User: I have a 94-residue minibinder against the molecular chaperone Tir from an Ignavibacteria bacterium.

Target: MQSEQLNIKNLVEEACEILNTKYSVEEDVYLIEVTTEEDNSVEVSIYQSIDSFDVEKIDCTVTIGPIVKNLDLLYTFLKNNFELDYGSFAIINEDGVDLLIMVDSLLLESCSAEDLASVVLYMAEVSHDTEALLMKYS

Starting binder: GRRRTVDELREEMRKRRNKVLILIKLMIKARAGVKRLKEAIADIFKQVVSEKGALDDDMLKEIYDKLKAELPDNPFVKGLTYEEFKRLYDEAKQ

Folding the sequences together gives this model.
């Protein structure tokens, strides 16, 4: 009998079964290794959080790489957020370096393993597809 | 219902993923003011379509409409008809 408590670990385990991959855990963050169609490895970070309404959610993040303050580049990523099936491009600053990332959130109570697998796979594939564009502007 | 495999998930998302990649690449080139935009379009189509897979006709039209809407005053985009855009795509598919 499954516990009445919602459980991110079980979701991640089942999503990894769907994706034919593995995960590791570091400080309560699940790190799923996704092999893209081009045989590149992308790490997707998954962790549980609580929104401002006290609702449990799952946060998914992929770091793509450093991004420069080029107006055409930044505007293009922002405009294309509307075109994504899952996730959004975002910029964080770590130790003075702006990093392009993708982020998404799923409600823990309604998220199936297949939902998580779909989001994780999509974010990994799109992140890999766009990585070369950042290198071109570096 | 039956759980989809990773290969099924990847196939279901492929066309929409390719659309986004093409949009990003095209908008970057057009915004930078590339003088040979038709050549850039053909190269992008060949790179994405022949290596990653084709698009639906509706997605191709959507890409064109978005390019025109985002860059209405760009001289290289302004002169680009959908017929030319589709011809470049069809040639890249072959």
């Amino acid at each position: 009998m499954q516990s009445e408590q919602l459980n991110i670990k079980n979701l991640v385990e089942e999503a990894c079964e769907i994706l034919n991959t593995k995960y590791s855990v570091e400080e309560d963050v699940y790190l799923i290794e996704v092999t893209t169609e081009e045989d590149n490895s992308v790490e997707v970070s998954i962790y549980q959080s609580i929104d401002s309404f006290d609702v449990e959610k799952i946060d998914c993040t992929v770091t793509i790489g450093p991004i420069v303050k080029n107006l055409d580049l930044l505007y293009t990523f922002l405009k294309n957020n509307f075109e994504l099936d899952y996730g959004s491009f975002a910029i964080i600053n770590e130790d003075g370096v702006d990093l392009l990332i993708m982020v998404d959130s799923l409600l823990l109570e309604s998220c199936s393993a297949e939902d998580l697998a779909s989001v994780v796979l999509y974010m990994a594939e799109v992140s890999h597809d766009t990585e070369a564009l950042l290198m071109k502007y570096s | 219902g039956r759980r989809r495999t990773v290969d099924e998930l990847r196939e279901e998302m492929r066309k929409r993923r390719n659309k986004v990649l093409i949009l990003i690449k095209l908008m970057i080139k057009a915004r930078a003011g590339v003088k040979r935009l038709k050549e850039a379009i053909a190269d992008i189509f060949k790179q994405v379509v022949s290596e990653k897979g084709a698009l639906d006709d509706d997605m191709l039209k959507e890409i064109y409409d978005k390019l025109k809407a985002e860059l209405p005053d760009n001289p290289f985009v302004k002169g680009l008809t959908y017929e030319e855009f589709k011809r470049l795509y069809d040639e890249a598919k072959q």

How does it sit?

Advisor: Mostly along its first helix. Binder R10, R14 and R17 face an acidic patch formed by target E37, E125 and D129. Farther along, binder I24 and I28 lie against a largely hydrophobic surface that includes target L73, F77, F89 and L133. All structures and binding effects here are computed, not measured.

User: Can you tell me whether L21H, in helix 1, weakens binding?

Advisor: Yes, it is predicted to be far weaker. Binder L21 rests against target D129, while the histidine mutant has no reliable pose. A polar ring may fit poorly where leucine sits.

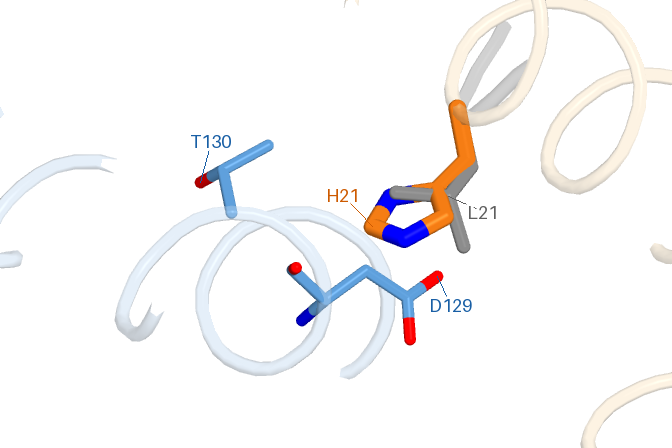
L21H, overlaid on the parent's pose near target D129 and T130, with the old side chain gray, the new one orange and target residues blue. Each close-up shows one of several predicted models, with close polar atoms joined by dashes; some don't hold up in repeat predictions, and the text doesn't count them.

User: Is binding worse or better with I28Q, farther along that helix?

Advisor: Far worse, by prediction. Binder I28 nestles among target L73, T76, L133 and Y137. Glutamine yields no dependable pose, probably because its amide is ill suited to these mostly nonpolar neighbours.

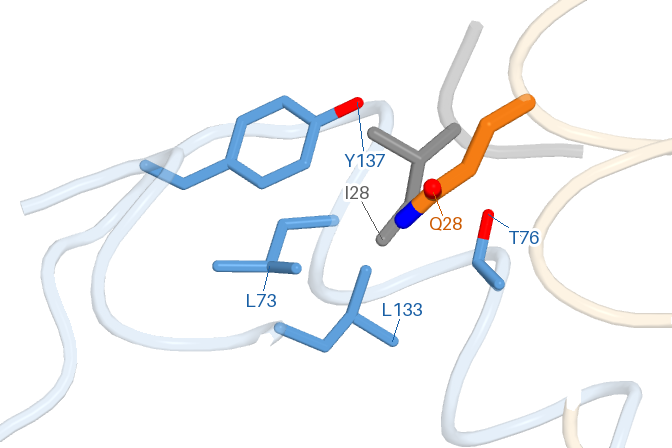
I28Q beside target L73, T76, L133 and Y137.

User: Is I24V, one turn back, bad news for binding?

Advisor: Yes, predicted binding suffers. Binder I24 reaches target F77, N80, F89 and L133, and with valine the placement becomes uncertain. Being one carbon shorter, it may underfill the pocket.

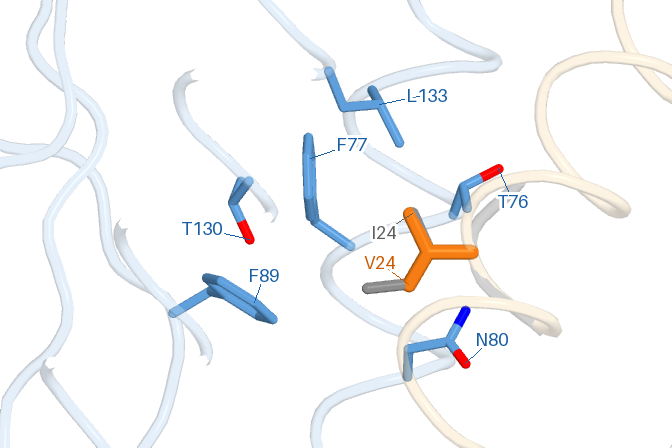
I24V among target F77, N80, F89 and L133.

User: Does R10K, early in helix 1, make a better binder?

Advisor: No, a far worse one in the prediction, with no trustworthy pose. Binder R10 hydrogen-bonds to the backbone of target T35, pairs with E125 and touches E37 and L121. Lysine keeps the charge but probably cannot bridge these partners as arginine's broad, flat tip does.

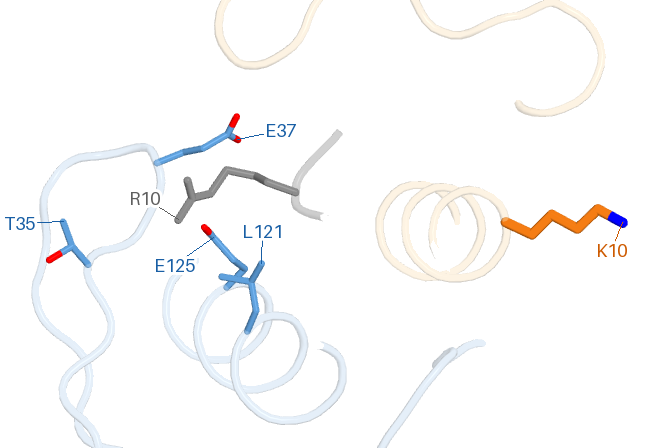
R10K, overlaid on the parent's pose, with target T35, E37, L121 and E125.

User: Does L23K, midway along that helix, reduce binding?

Advisor: Yes, the computed drop is large. Binder L23 leans on target E83. Lysine might seem a natural partner for that acid, yet no convincing pose emerges, and the contacts don't explain why.

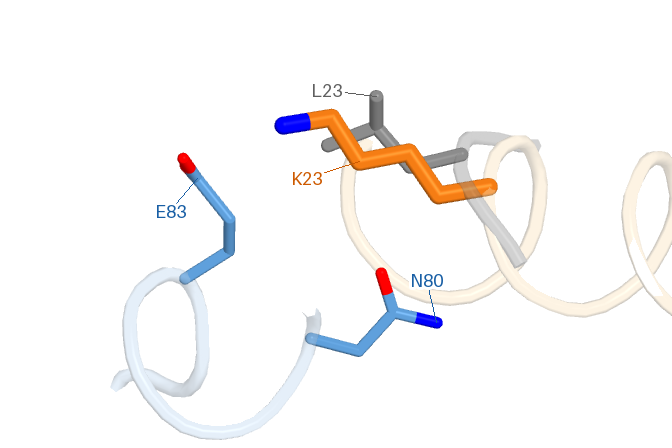
L23K near target N80 and E83.

User: Does K52Q, in a loop, make it bind better?

Advisor: No, it is expected to bind far worse. Binder K52 forms salt bridges with target E38 and D129. Neutral glutamine cannot, which may be why the mutant finds no clear pose.

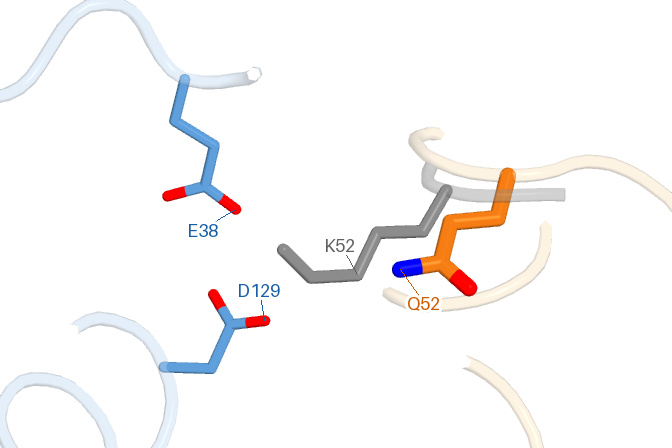
K52Q with target E38 and D129.

User: I wonder whether R17Y+E70Y, in helices 1 and 3, weakens binding.

Advisor: Not weaker, just about equivalent as modelled. Binder R17's salt bridges to target E37, E125 and D129 give way to tyrosine hydrogen bonds with E37 and E125, plus packing on Y122. Binder position 70 trades a salt bridge with target K79 for a hydrogen bond to E83. Gains may offset losses, and the starting design remains the parent.

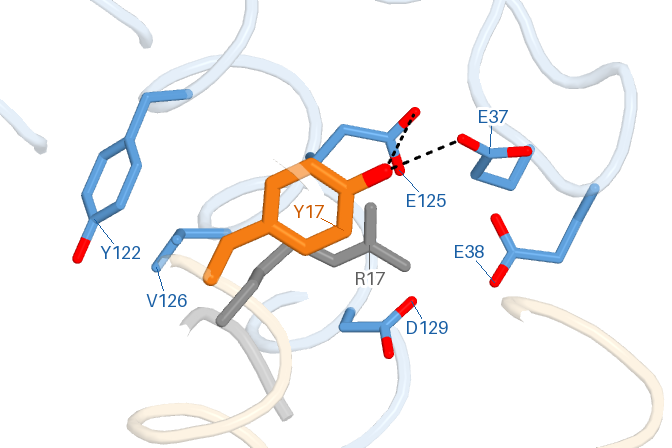
R17Y near target E37, Y122, E125 and D129.

User: Is binding worse or better with M27Q, in helix 1?

Advisor: Better, by prediction. Binder M27 only grazes target T76 and N80, whereas glutamine hydrogen-bonds to N80. That amide pairing plausibly outweighs binder I24 losing touch with target L133. This mutant becomes the parent.

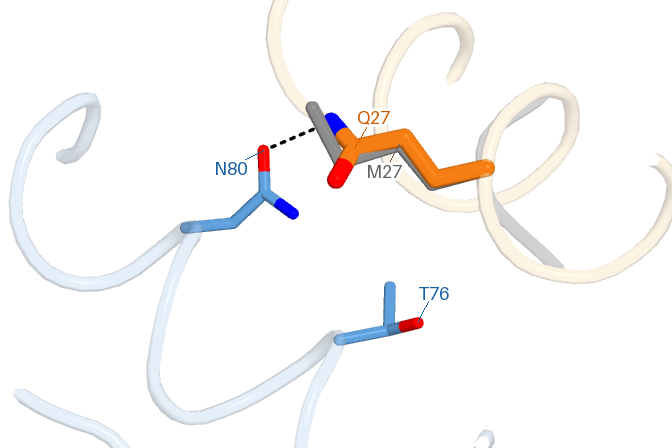
M27Q beside target T76 and N80.

User: Is R31Y, late in that helix, bad news?

Advisor: Yes, modelled binding falls. In the parent, binder R31 lies against target D72 and Y75 and hydrogen-bonds to T76. Tyrosine keeps only the D72 contact, suggesting that arginine's flexible reach and polar tip matter.

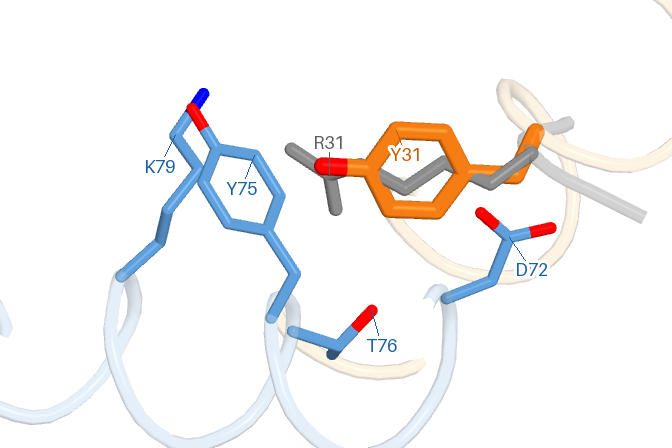
R31Y with target D72, Y75, T76 and K79.

User: Does K25F, also in helix 1, make a better binder?

Advisor: Yes, a far better one in the prediction. Binder K25 touches target L133 but sits near the like-charged K136. Phenylalanine removes that charge and spreads over target T130, L133 and L134, both likely benefits. Nearby, binder I28 shifts from target L133 and Y137 to F77, while binder K29 and I44 pick up Y137. The replacement is carried forward.

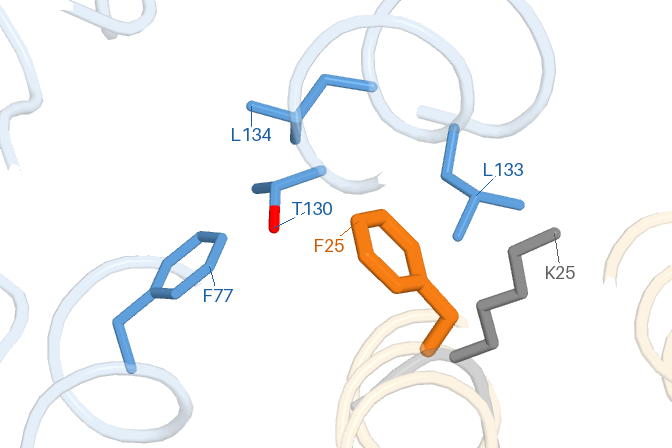
K25F against target F77, T130, L133 and L134.

User: Does R4K+F25G, in the opening loop and helix 1, reduce binding?

Advisor: Yes, a reduction is predicted. Binder K4 keeps the salt bridge to target E114 but loses the backbone hydrogen bond. Glycine at 25 gives up the ring's packing, merely brushing target L133, and may also loosen the helix. This pair alone cannot assign the blame.

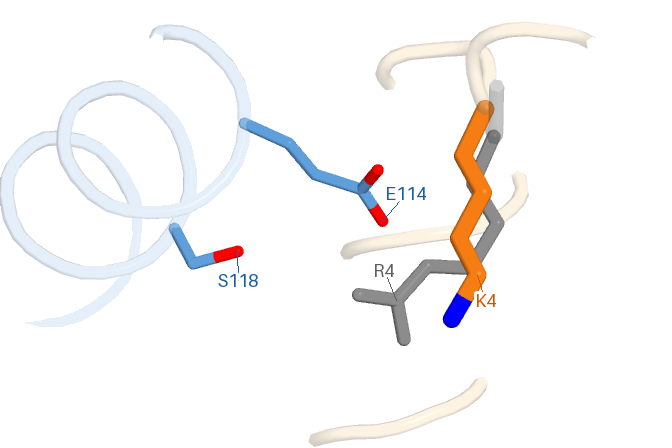
R4K near target E114 and S118.

User: Does R4K alone make it bind better?

Advisor: No, computed binding stays about the same, although the lysine now hardly contacts target E114 or I18. Binder R4's grip on E114 seems dispensable, which points to F25G for the previous loss. The parent is unchanged.

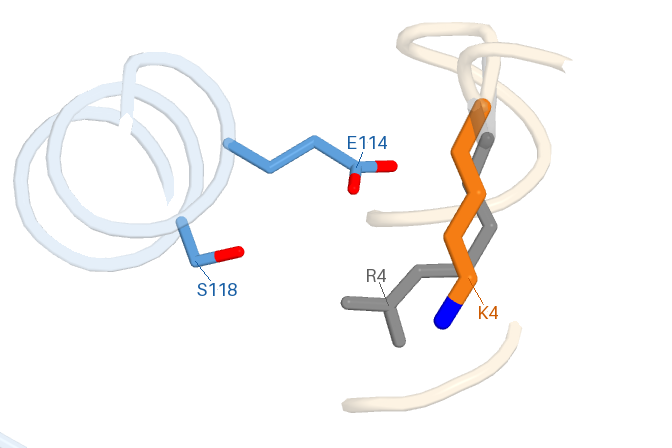
R4K alone, with target E114 and S118.

User: Can you tell me whether R3K+F25V, in those same regions, weakens binding?

Advisor: Yes, it is modelled as weaker. Binder K3 preserves arginine's contacts with target E14 and I18, while V25 reaches L133 but not T130 or L134. The smaller side chain at 25 is the likelier cause, though it isn't isolated.

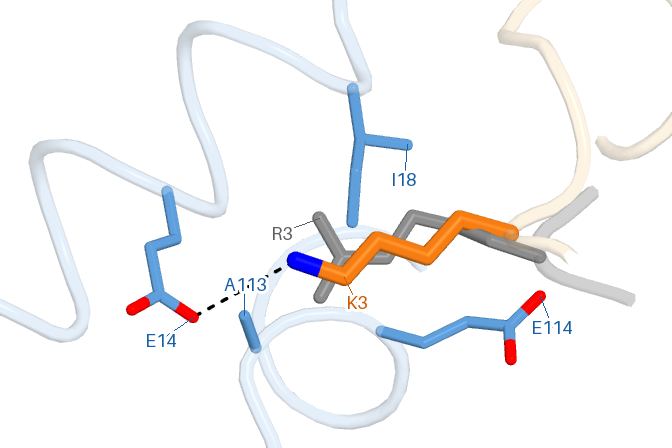
R3K near target E14, I18, A113 and E114.

User: Is binding worse or better with R31V, late in helix 1?

Advisor: Worse, by prediction. Like tyrosine, valine retains target D72 but loses Y75 and the hydrogen bond to T76, again suggesting that this spot suits a long hydrogen-bond donor.

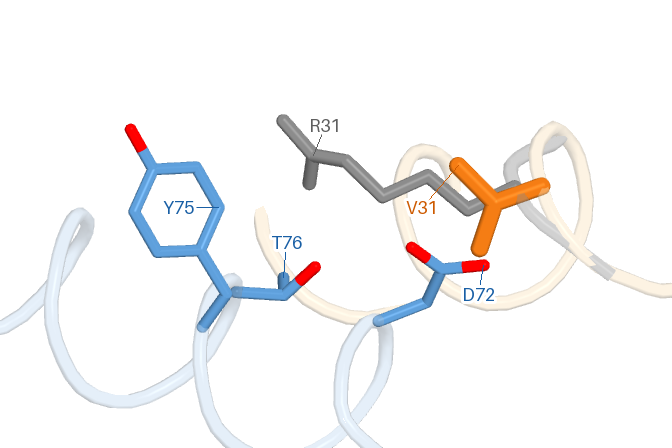
R31V beside target D72, Y75 and T76.

User: Is M13Q+L23M, both in helix 1, bad news?

Advisor: No, good news: predicted binding rises. Binder M13 lies against target L121 and Y122; glutamine keeps Y122 and adds a hydrogen bond to the backbone of S118. Binder M23 leans on target E83 as leucine does. Elsewhere, binder K52 regains its salt bridge to target D129, while binder R17 loses its bridge to E125. Neither replacement can be credited alone, and both enter the parent.

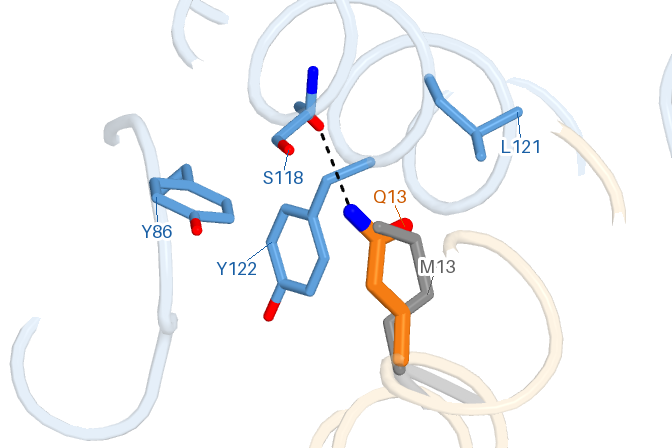
M13Q with target Y86, S118, L121 and Y122.

User: Does R14N, next door, make a better binder?

Advisor: No, a far worse one as computed. Binder R14 presses against target E37 and forms a salt bridge with it. Short, neutral asparagine scarcely reaches that acid, which probably explains the fall.

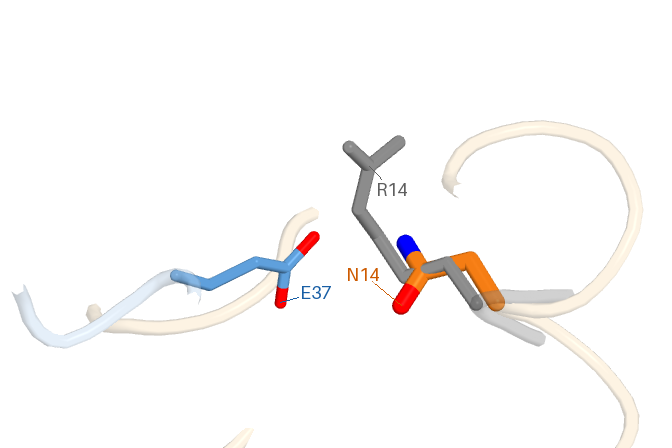
R14N beside target E37.

User: Does R4K, in the opening loop, reduce binding in this parent?

Advisor: No, predicted binding holds. Lysine keeps the packing and salt bridge with target E114 and loses the backbone hydrogen bond, apparently at little cost. The parent keeps R4.

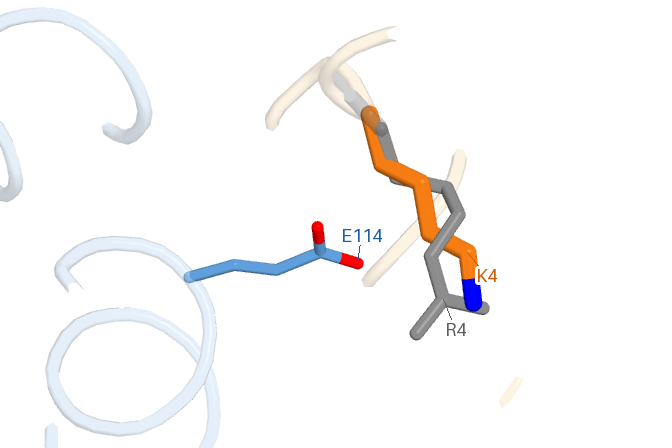
R4K beside target E114.

User: Does E51R, in the loop after helix 2, make it bind better?

Advisor: No, modelled binding stays about the same. Binder E51 sits near the like-charged target E38. Arginine removes that repulsion but finds no lasting partner, and binder Q47 loses its hydrogen bond to target K136. It is not adopted.

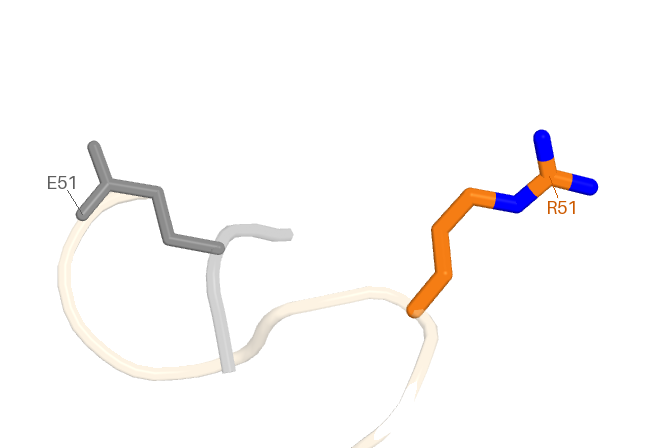
E51R, with the parent overlaid on the mutant's pose and no target residue close enough to draw.

User: I wonder whether Q47H+E51R, which also alters helix 2, weakens binding.

Advisor: Not weaker, just about equivalent by prediction. Binder H47 keeps glutamine's contact with target L133 but loses K136. Binder R51 now forms salt bridges with target E38 and D129, while binder K52 lets go of both. One positive residue seems simply to substitute for another, and the parent stays.

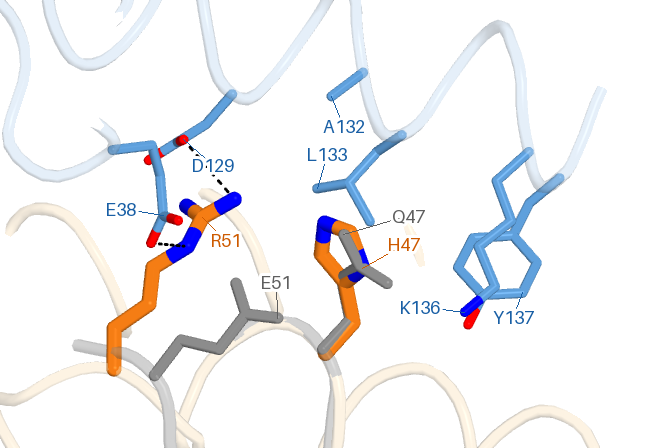
Q47H+E51R near target E38, D129, L133 and K136.

User: Which design comes out best, and what does this target want?

Advisor: The one carrying M13Q+L23M+K25F+M27Q. It has a confidently modelled interface and is predicted to bind far better than the start.

Final binder: GRRRTVDELREEQRKRRNKVLIMIFLQIKARAGVKRLKEAIADIFKQVVSEKGALDDDMLKEIYDKLKAELPDNPFVKGLTYEEFKRLYDEAKQ

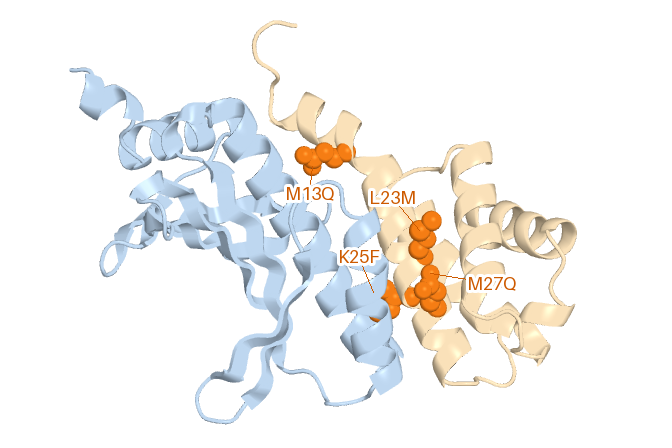
The final complex, with the target pale blue, the binder pale orange and side chains that differ from the start as orange spheres.

The predictions favor a long helix with a charged stretch and a hydrophobic one. Facing target E37, E38, E125 and D129, they favor binder R10, R14 and a positive loop residue such as K52. Against target L73, F77, F89, L133 and L134, they favor binder I24, I28 and a large nonpolar side chain such as F25, with L21 alongside.

Around that core, they favor hydrogen bonds from binder Q27 to target N80 and from binder R31 to target T76. Binder Q13 and M23 are supported only as a pair, while positions 4 and 51 tolerate the replacements tried.

They disfavor shrinking binder positions 24 or 25, putting the tested polar or charged residues at 21, 23 or 28, neutralizing 14 or 52, and giving up arginine at 31 or at 10, where even lysine falls short.